# Side-chain changes in a minibinder against a bacterial GNAT family acetyltransferase

The target is a bacterial GNAT family acetyltransferase, or possibly one domain of it: MVKSQIRLRYGRGEEYERMRRGPEWSVARCTEERLRSVSVKSSQFMAEIVELDEAVVFAAAHLWAECGLTVPYNDPEADFLRALRGPSSTILGIRAEPVPGDAPSGLIGTVMVGHEGHRGWIYYLAVRPEHQGRGLGSALVRAAEEWLDERGVPKAMLMVRATNEGVQDFYRALGYETSTVTVMQRWL

The starting binder: MKTNWDDYTEEEKAELRKKYKEWKEYYDKLEENLDKFENKEKVLKAMEEAKKIIEFYEDLFKQE

Predicted complex (target, then binder):
């Protein structure tokens, strides 16, 4: 049984070793030069996506700030804890074994996912800069989609700044399309 | 990682000290907010893991 983790195939666009899919993955070799040099056994490190825990809150908030996902009027630590503790939401992530040279908690990437009984929503998709370009963002989105599908939620939604063409292209490659509706908001 | 401080370039040494600060701040924030967490057992385990990393850095810096 896969205990709260999703085993992943290694990304594309890099020199790849094929990772075994299924309940028991073998360690996959990382093709990122930085990761390869720090890994004790990096034939290809399997990127297990798991539900995070409260200990990751400060590392996640720091990652989100580094990735430009935070704004002064939001509280990312509160967002993290509320999503993690909520009955219809969670935060999935990729963690490496904590080693010197890596980020605190071993946190590599996150995705926040939840639903309000109608649609699924994705927020705080982040991958550390030194790990980008290896398909980890795609893997996190797919894990969030699986999390929603397992709960009977048939559509995932997200919002991207209109000026961020790169992120829009990323999601289009995953099969997302621009909605024809306007999102409206009001501060309460 | 290299275990001999003198094997690092000056740029690498600066990055290592930056990483050490990040790990120390992470540990300190968990400790300072321990009462805030609902599952203290996982937080204490994370603190123990971080402490090992911090000790690695401190031992490395003692070679200076």
């Amino acid at each position: 049984m896969v205990k709260s983790q999703i085993r992943l195939r290694y990304g594309r666009g890099e020199e790849y070793e094929r990772m075994r899919r299924g309940p028991e993955w073998s360690v996959a070799r990382c093709t990122e030069e930085r990761l390869r040099s720090v890994s004790v056994k990096s034939s290809q490190f399997m990127a297990e996506i798991v539900e995070l825990d409260e200990a990751v809150v400060f590392a996640a908030a720091h990652l989100w700030a580094e990735c430009g996902l935070t704004v002064p009027y939001n509280d990312p630590e509160a967002d993290f804890l509320r999503a993690l503790r909520g009955p219809s939401s969670t935060i999935l992530g990729i963690r490496a074994e904590p080693v010197p040279g890596d980020a605190p908690s071993g946190l590599i990437g996150t995705v926040m996912v939840g639903h309000e009984g109608h649609r699924g929503w994705i927020y705080y998709l982040a991958v550390r800069p030194e790990h980008q370009g290896r398909g980890l963002g795609s893997a996190l989105v797919r894990a969030a989609e699986e999390w929603l599908d397992e709960r009977g939620v048939p559509k995932a939604m997200l919002m991207v700044r209109a000026t961020n063409e790169g992120v829009q292209d990323f999601y289009r490659a995953l099969g997302y399309e621009t909605s024809t509706v306007t999102v409206m908001q009001r501060w309460l | 990682m290299k275990t001999n401080w003198d094997d690092y370039t000056e740029e690498e040494k600066a990055e290592l000290r930056k990483k050490y600060k990040e790990w120390k701040e992470y540990y300190d924030k968990l400790e300072e907010n321990l009462d805030k967490f609902e599952n203290k057992e996982k937080v204490l385990k994370a603190m123990e893991e971080a402490k090992k990393i911090i000790e690695f850095y401190e031992d490395l810096f003692k070679q200076e």

All structures here are computer models, and all effects on binding are predicted from those models rather than measured.

## 1. E22->L and W23->Y

In the binder's first helix, E22 touches target P104 and lies near the like-charged target E66. Its neighbour W23 covers target P98, A103, P104 and S105 and hydrogen-bonds to the backbone of target D102.

Predicted affinity is essentially unchanged, and the starting design remains the running best. L22 removes the charge pairing and reaches target H62, while Y23 bonds to the target backbone at D102 and A103 but gives up P98 and S105. Gains and losses may cancel.

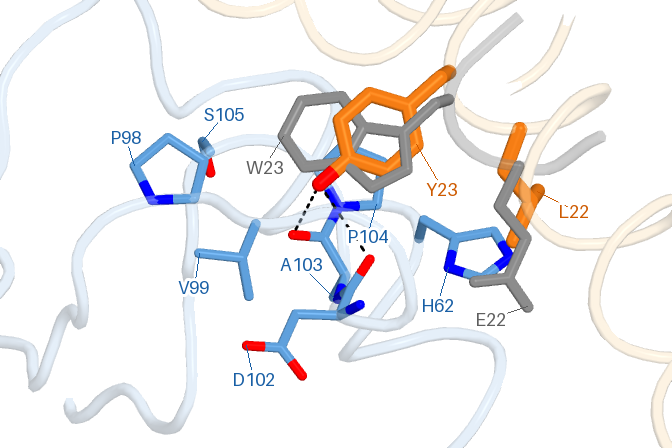
W23->Y and E22->L, with old side chains in gray, new ones in orange and target residues, including H62, D102 and P104, in blue. These views use one predicted model apiece and draw its polar contacts as dashes; the description keeps to bonds found in a majority of the models.

## 2. I53->V

I53, in the binder's second helix, rests against P98, V99 and P100 of a target loop. With valine, predicted affinity holds steady, and the change is not kept. The shorter side chain retains target V99 and P100, suggesting that its reach to P98 matters little.

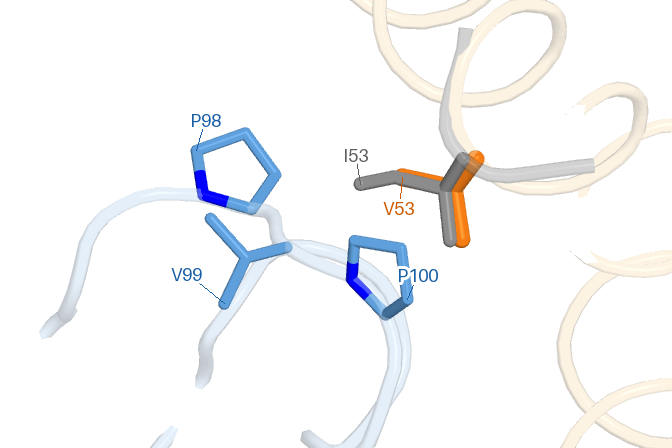
I53->V beside target P98, V99 and P100.

## 3. W23->Y and Y57->W

Binder W23 spreads across that same target loop, while Y57, in the binder's second helix, touches target P100 and hydrogen-bonds to the backbone of target G101.

Predicted affinity falls, so both changes are dropped. Y23 touches only target P100 and A103, W57 makes no lasting contact, and binder Y26 loses its bond to the backbone of target A55. Since Y23 is tolerated in mutant 1, suspicion falls on W57, although neither change is tested alone.

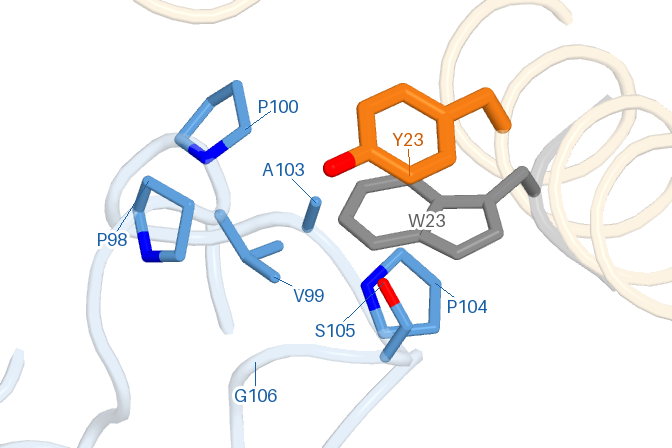
W23->Y at the target loop, including P98, P100, A103 and P104.

## 4. K52->P

K52 sits in the binder's second helix without any persistent contact with the target. Predicted affinity rises with proline, and this mutant becomes the running best.

P52 does not engage the target either. Elsewhere, binder E22 gains target H62 and binder Y26 gains target A59, while binder E49 leaves target P98. Proline tends to bend a helix and may adjust how the binder sits, but the contacts give no direct explanation.

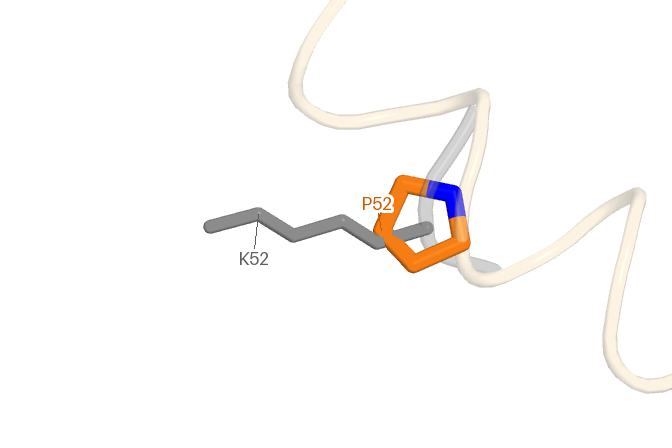
K52->P, with no target residue near enough to be drawn.

## 5. L30->I

L30, in the binder's first helix, lies against A55 and F58 of a target helix. Predicted affinity is lower with isoleucine, and leucine stays. I30 keeps target F58 but loses A55. Because the two side chains are isomers, shape is the likely cause: branching nearer the backbone seems to fit this patch less well.

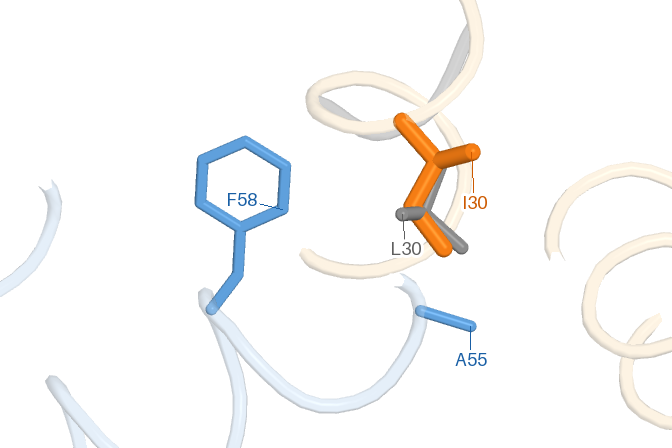
L30->I next to target A55 and F58.

## 6. F37->R and K42->H

F37, in the loop between the binder's helices, nestles against target E54, V57 and F58. Binder K42, early in the second helix, touches target D53.

Predicted affinity decreases sharply, and the mutant is discarded. Its position on the target cannot be modelled reliably, so no new contacts can be assigned. Placing a charge against nonpolar target V57 and F58 is a plausible cause, but the histidine may also contribute.

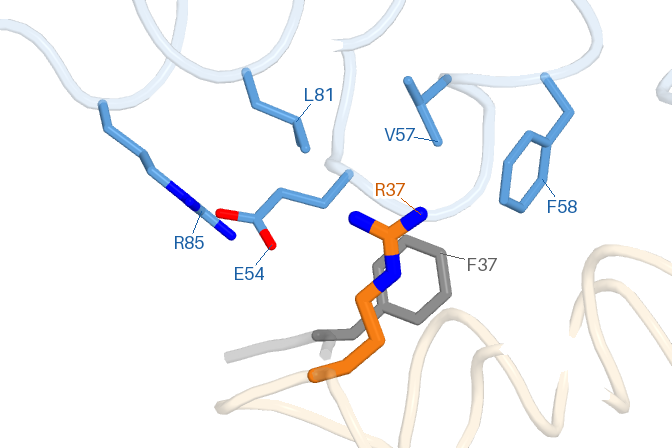
F37->R with target E54, V57, F58, L81 and R85.

## 7. E25->S and K42->A

Binder E25, in the first helix, has no regular partner on the target, while binder K42 lies against target D53. Predicted affinity increases, and both changes join P52 in the running best.

S25 remains out of contact, A42 still touches target D53, and binder E49 gains a salt bridge to target R95. That bridge may explain the gain, though neither change can be credited alone. Position 42 apparently needs no positive charge, despite the nearby aspartate.

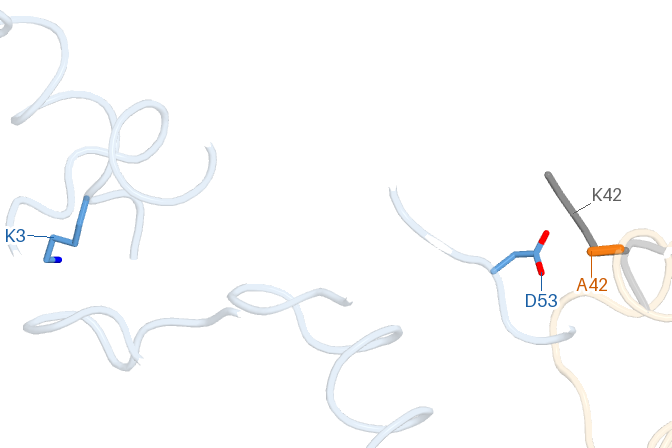
K42->A near target K3 and D53.

## 8. N33->V and F56->Y

N33, in the binder's first helix, touches target F58, and F56, in its second, touches target P100. Predicted affinity is much lower, and neither change is kept.

Both new side chains retain those partners, but binder Y26 loses its hydrogen bond to target A55 and its contact with target A59. New contacts from binder K19 to target G101 and binder V43 to target E54 suggest a shifted fit, apparently at Y26's expense. Which change drives it is unresolved.

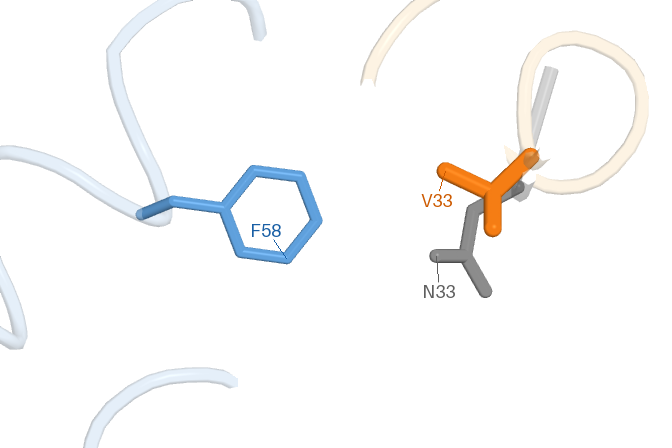
N33->V beside target F58.

## 9. Y26->Q and F56->M

Y26, in the binder's first helix, hydrogen-bonds to the backbone of target A55 and touches target A59, P104 and S105. Binder F56 leans on target P100.

Predicted affinity decreases, leaving the running best as it is. Q26 touches target F58, A59 and P104 without making the backbone bond, and M56 keeps target P100. Binder N33 loses target F58, and binder E49 loses its salt bridge. Glutamine probably spans the target's helix and loop less well than a rigid tyrosine, though methionine may share the cost.

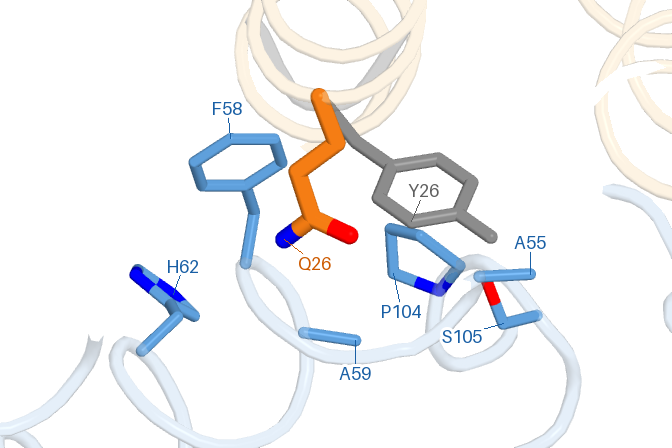
Y26->Q among target residues including A55, F58, A59 and P104.

## 10. E22->D and L34->F

Both positions lie in the binder's first helix. E22 touches target H62 and P104, close to target E66, whereas L34 has no sustained target contact.

Predicted affinity is higher, and the pair is carried into the running best. D22 keeps the same neighbours and adds a hydrogen bond to target H62. Binder K19 also gains target G101, and binder W23 picks up target S105. The shorter acid may be better placed to meet the histidine, although F34, still off the interface, could help indirectly.

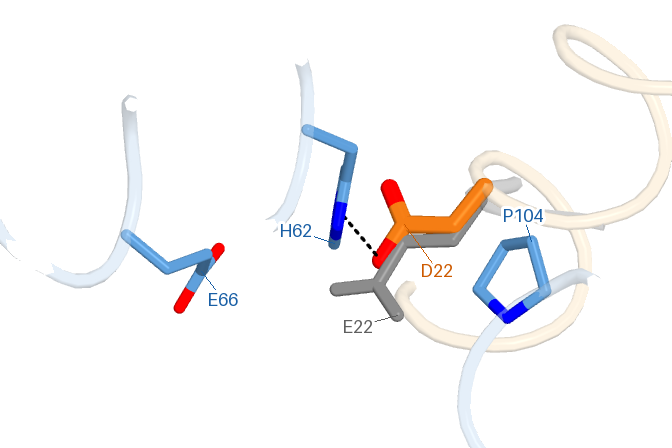
E22->D with target H62, E66 and P104.

## 11. M1->L and E38->Y

The binder's N-terminal M1 touches target P100. E38, in the binder's connecting loop, forms a salt bridge with target R85 and a backbone hydrogen bond to the like-charged target E54.

Predicted affinity stays about level, and the changes are not adopted. L1 keeps target P100, while Y38 retains the backbone bond and lies against target R85. Losing the salt bridge may be offset by relief of the repulsion.

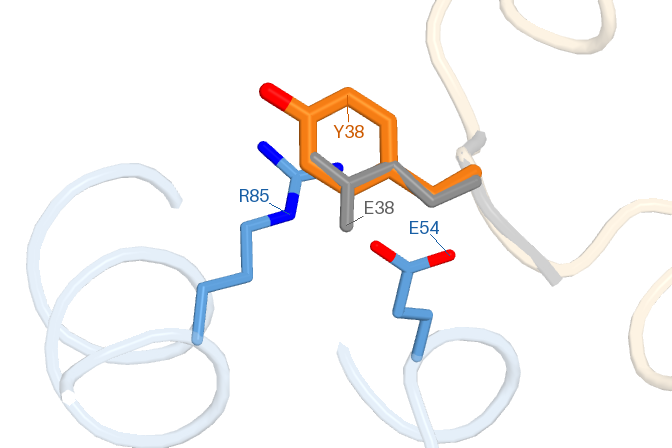
E38->Y beside target E54 and R85.

## 12. N39->S and I53->V

Binder N39, in the connecting loop, makes a backbone hydrogen bond to target E54, and binder I53 meets target P98, V99 and P100.

There is no appreciable shift in predicted affinity, so the running best stands. S39 preserves the bond and rests against target E54, while V53 again loses target P98. A bond made through the backbone can plausibly survive such a modest change of side chain.

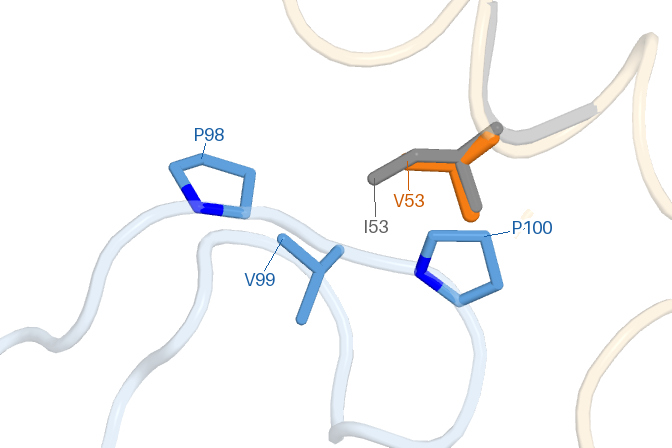
I53->V at target P98, V99 and P100, with the old binder superimposed on the new pose.

## 13. F37->P and N39->V

In the binder's connecting loop, F37 contacts target E54, V57 and F58, and N39 supplies a backbone bond to target E54. Predicted affinity falls steeply, and the mutant is set aside.

P37 has no stable contact, and V39 touches target F58 instead of bonding to E54. Binder W23 and Y26 lose contacts, while binder K19 and D22 form salt bridges with target E130 and R128, respectively, suggesting that the binder has moved. As in mutant 6, removing the aromatic ring is a likely but unisolated cause.

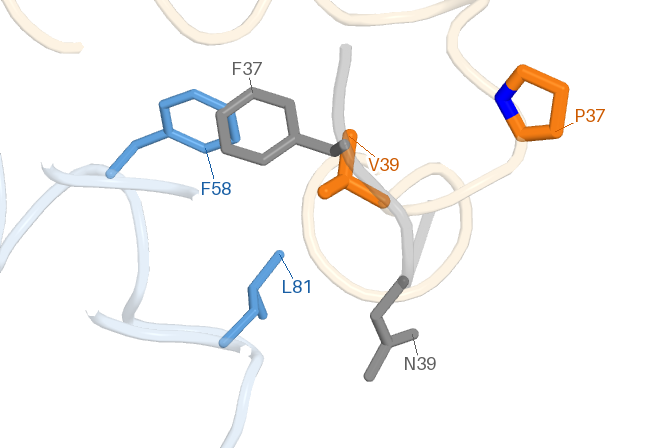
F37->P and N39->V near target F58 and L81, with the old binder superimposed on the new pose.

## 14. E49->Y

E49, in the binder's second helix, pairs with target R95 and touches target P98. Tyrosine brings a large decrease in predicted affinity, so glutamate is retained.

Y49 holds neither partner. Binder W23 also loses target S105, and binder Y57 moves its hydrogen bond from the backbone of target G101 to that of P100. The likely reason is that a bulky, neutral ring cannot replace a carboxylate opposite arginine.

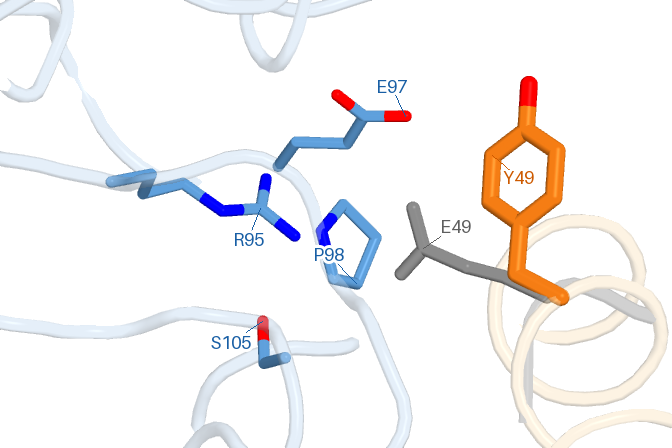
E49->Y with target R95, E97, P98 and S105.

## 15. I53->W

Binder I53 lies along target P98, V99 and P100. Predicted affinity falls with tryptophan, and the change is not kept.

W53 hydrogen-bonds to the backbone of target V99 and touches target P100 and G101, while binder K19 trades target G101 for a salt bridge to D102. However, binder M1 loses target P100, and binder W23 exchanges target P98 for V99. The large ring probably disturbs the fit around this loop by more than the new bonds repay.

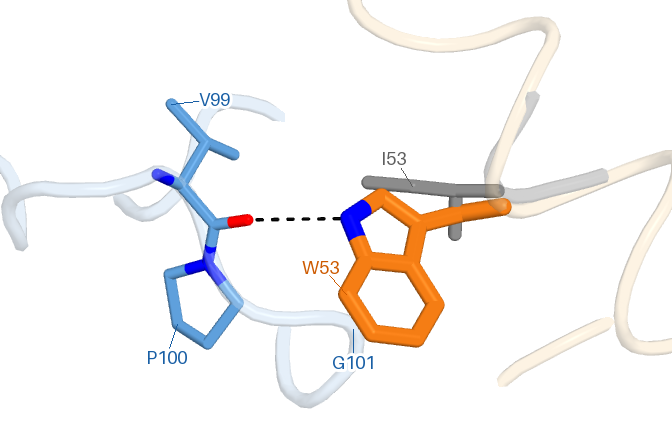
I53->W at target V99, P100 and G101, with the old binder superimposed on the new pose.

## The resulting design and the target's preferences

The overall best design is mutant 10: MKTNWDDYTEEEKAELRKKYKDWKSYYDKLEENFDKFENKEAVLKAMEEAKPIIEFYEDLFKQE

It carries E22->D, E25->S, L34->F, K42->A and K52->P, and its predicted affinity is much higher than that of the starting binder. S25, F34 and P52 lie off the modelled interface, so any benefit from them is presumably indirect.

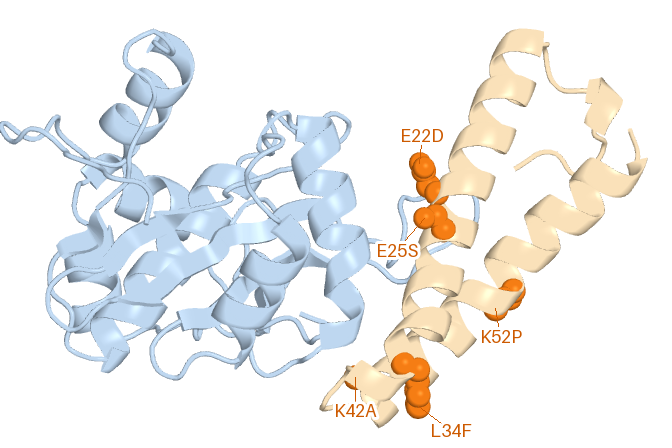
The final complex, with the target in pale blue, the binder in pale orange and side chains that differ from the start as orange spheres.

Against the target helix bearing A55, V57 and F58, the predictions favor well-fitted nonpolar groups on the binder: leucine at 30, phenylalanine at 37, and a tyrosine at 26 that also bonds to the target backbone. Along the target loop from P98 to S105, they favor keeping binder W23 and Y57, with a modest aliphatic side chain, isoleucine or valine, at 53. They also favor glutamate at 49 opposite target R95 and, on the evidence of paired changes, aspartate at 22 by target H62 and alanine at 42 by target D53. Binder positions 38 and 39 appear tolerant while their backbone bonds to target E54 survive.

The predictions disfavor isoleucine at 30, tyrosine at 49 and tryptophan at 53. They also disfavor V33 combined with Y56, and every tested pair that removes Y26, F37 or Y57, although those pairs leave each residue's share uncertain.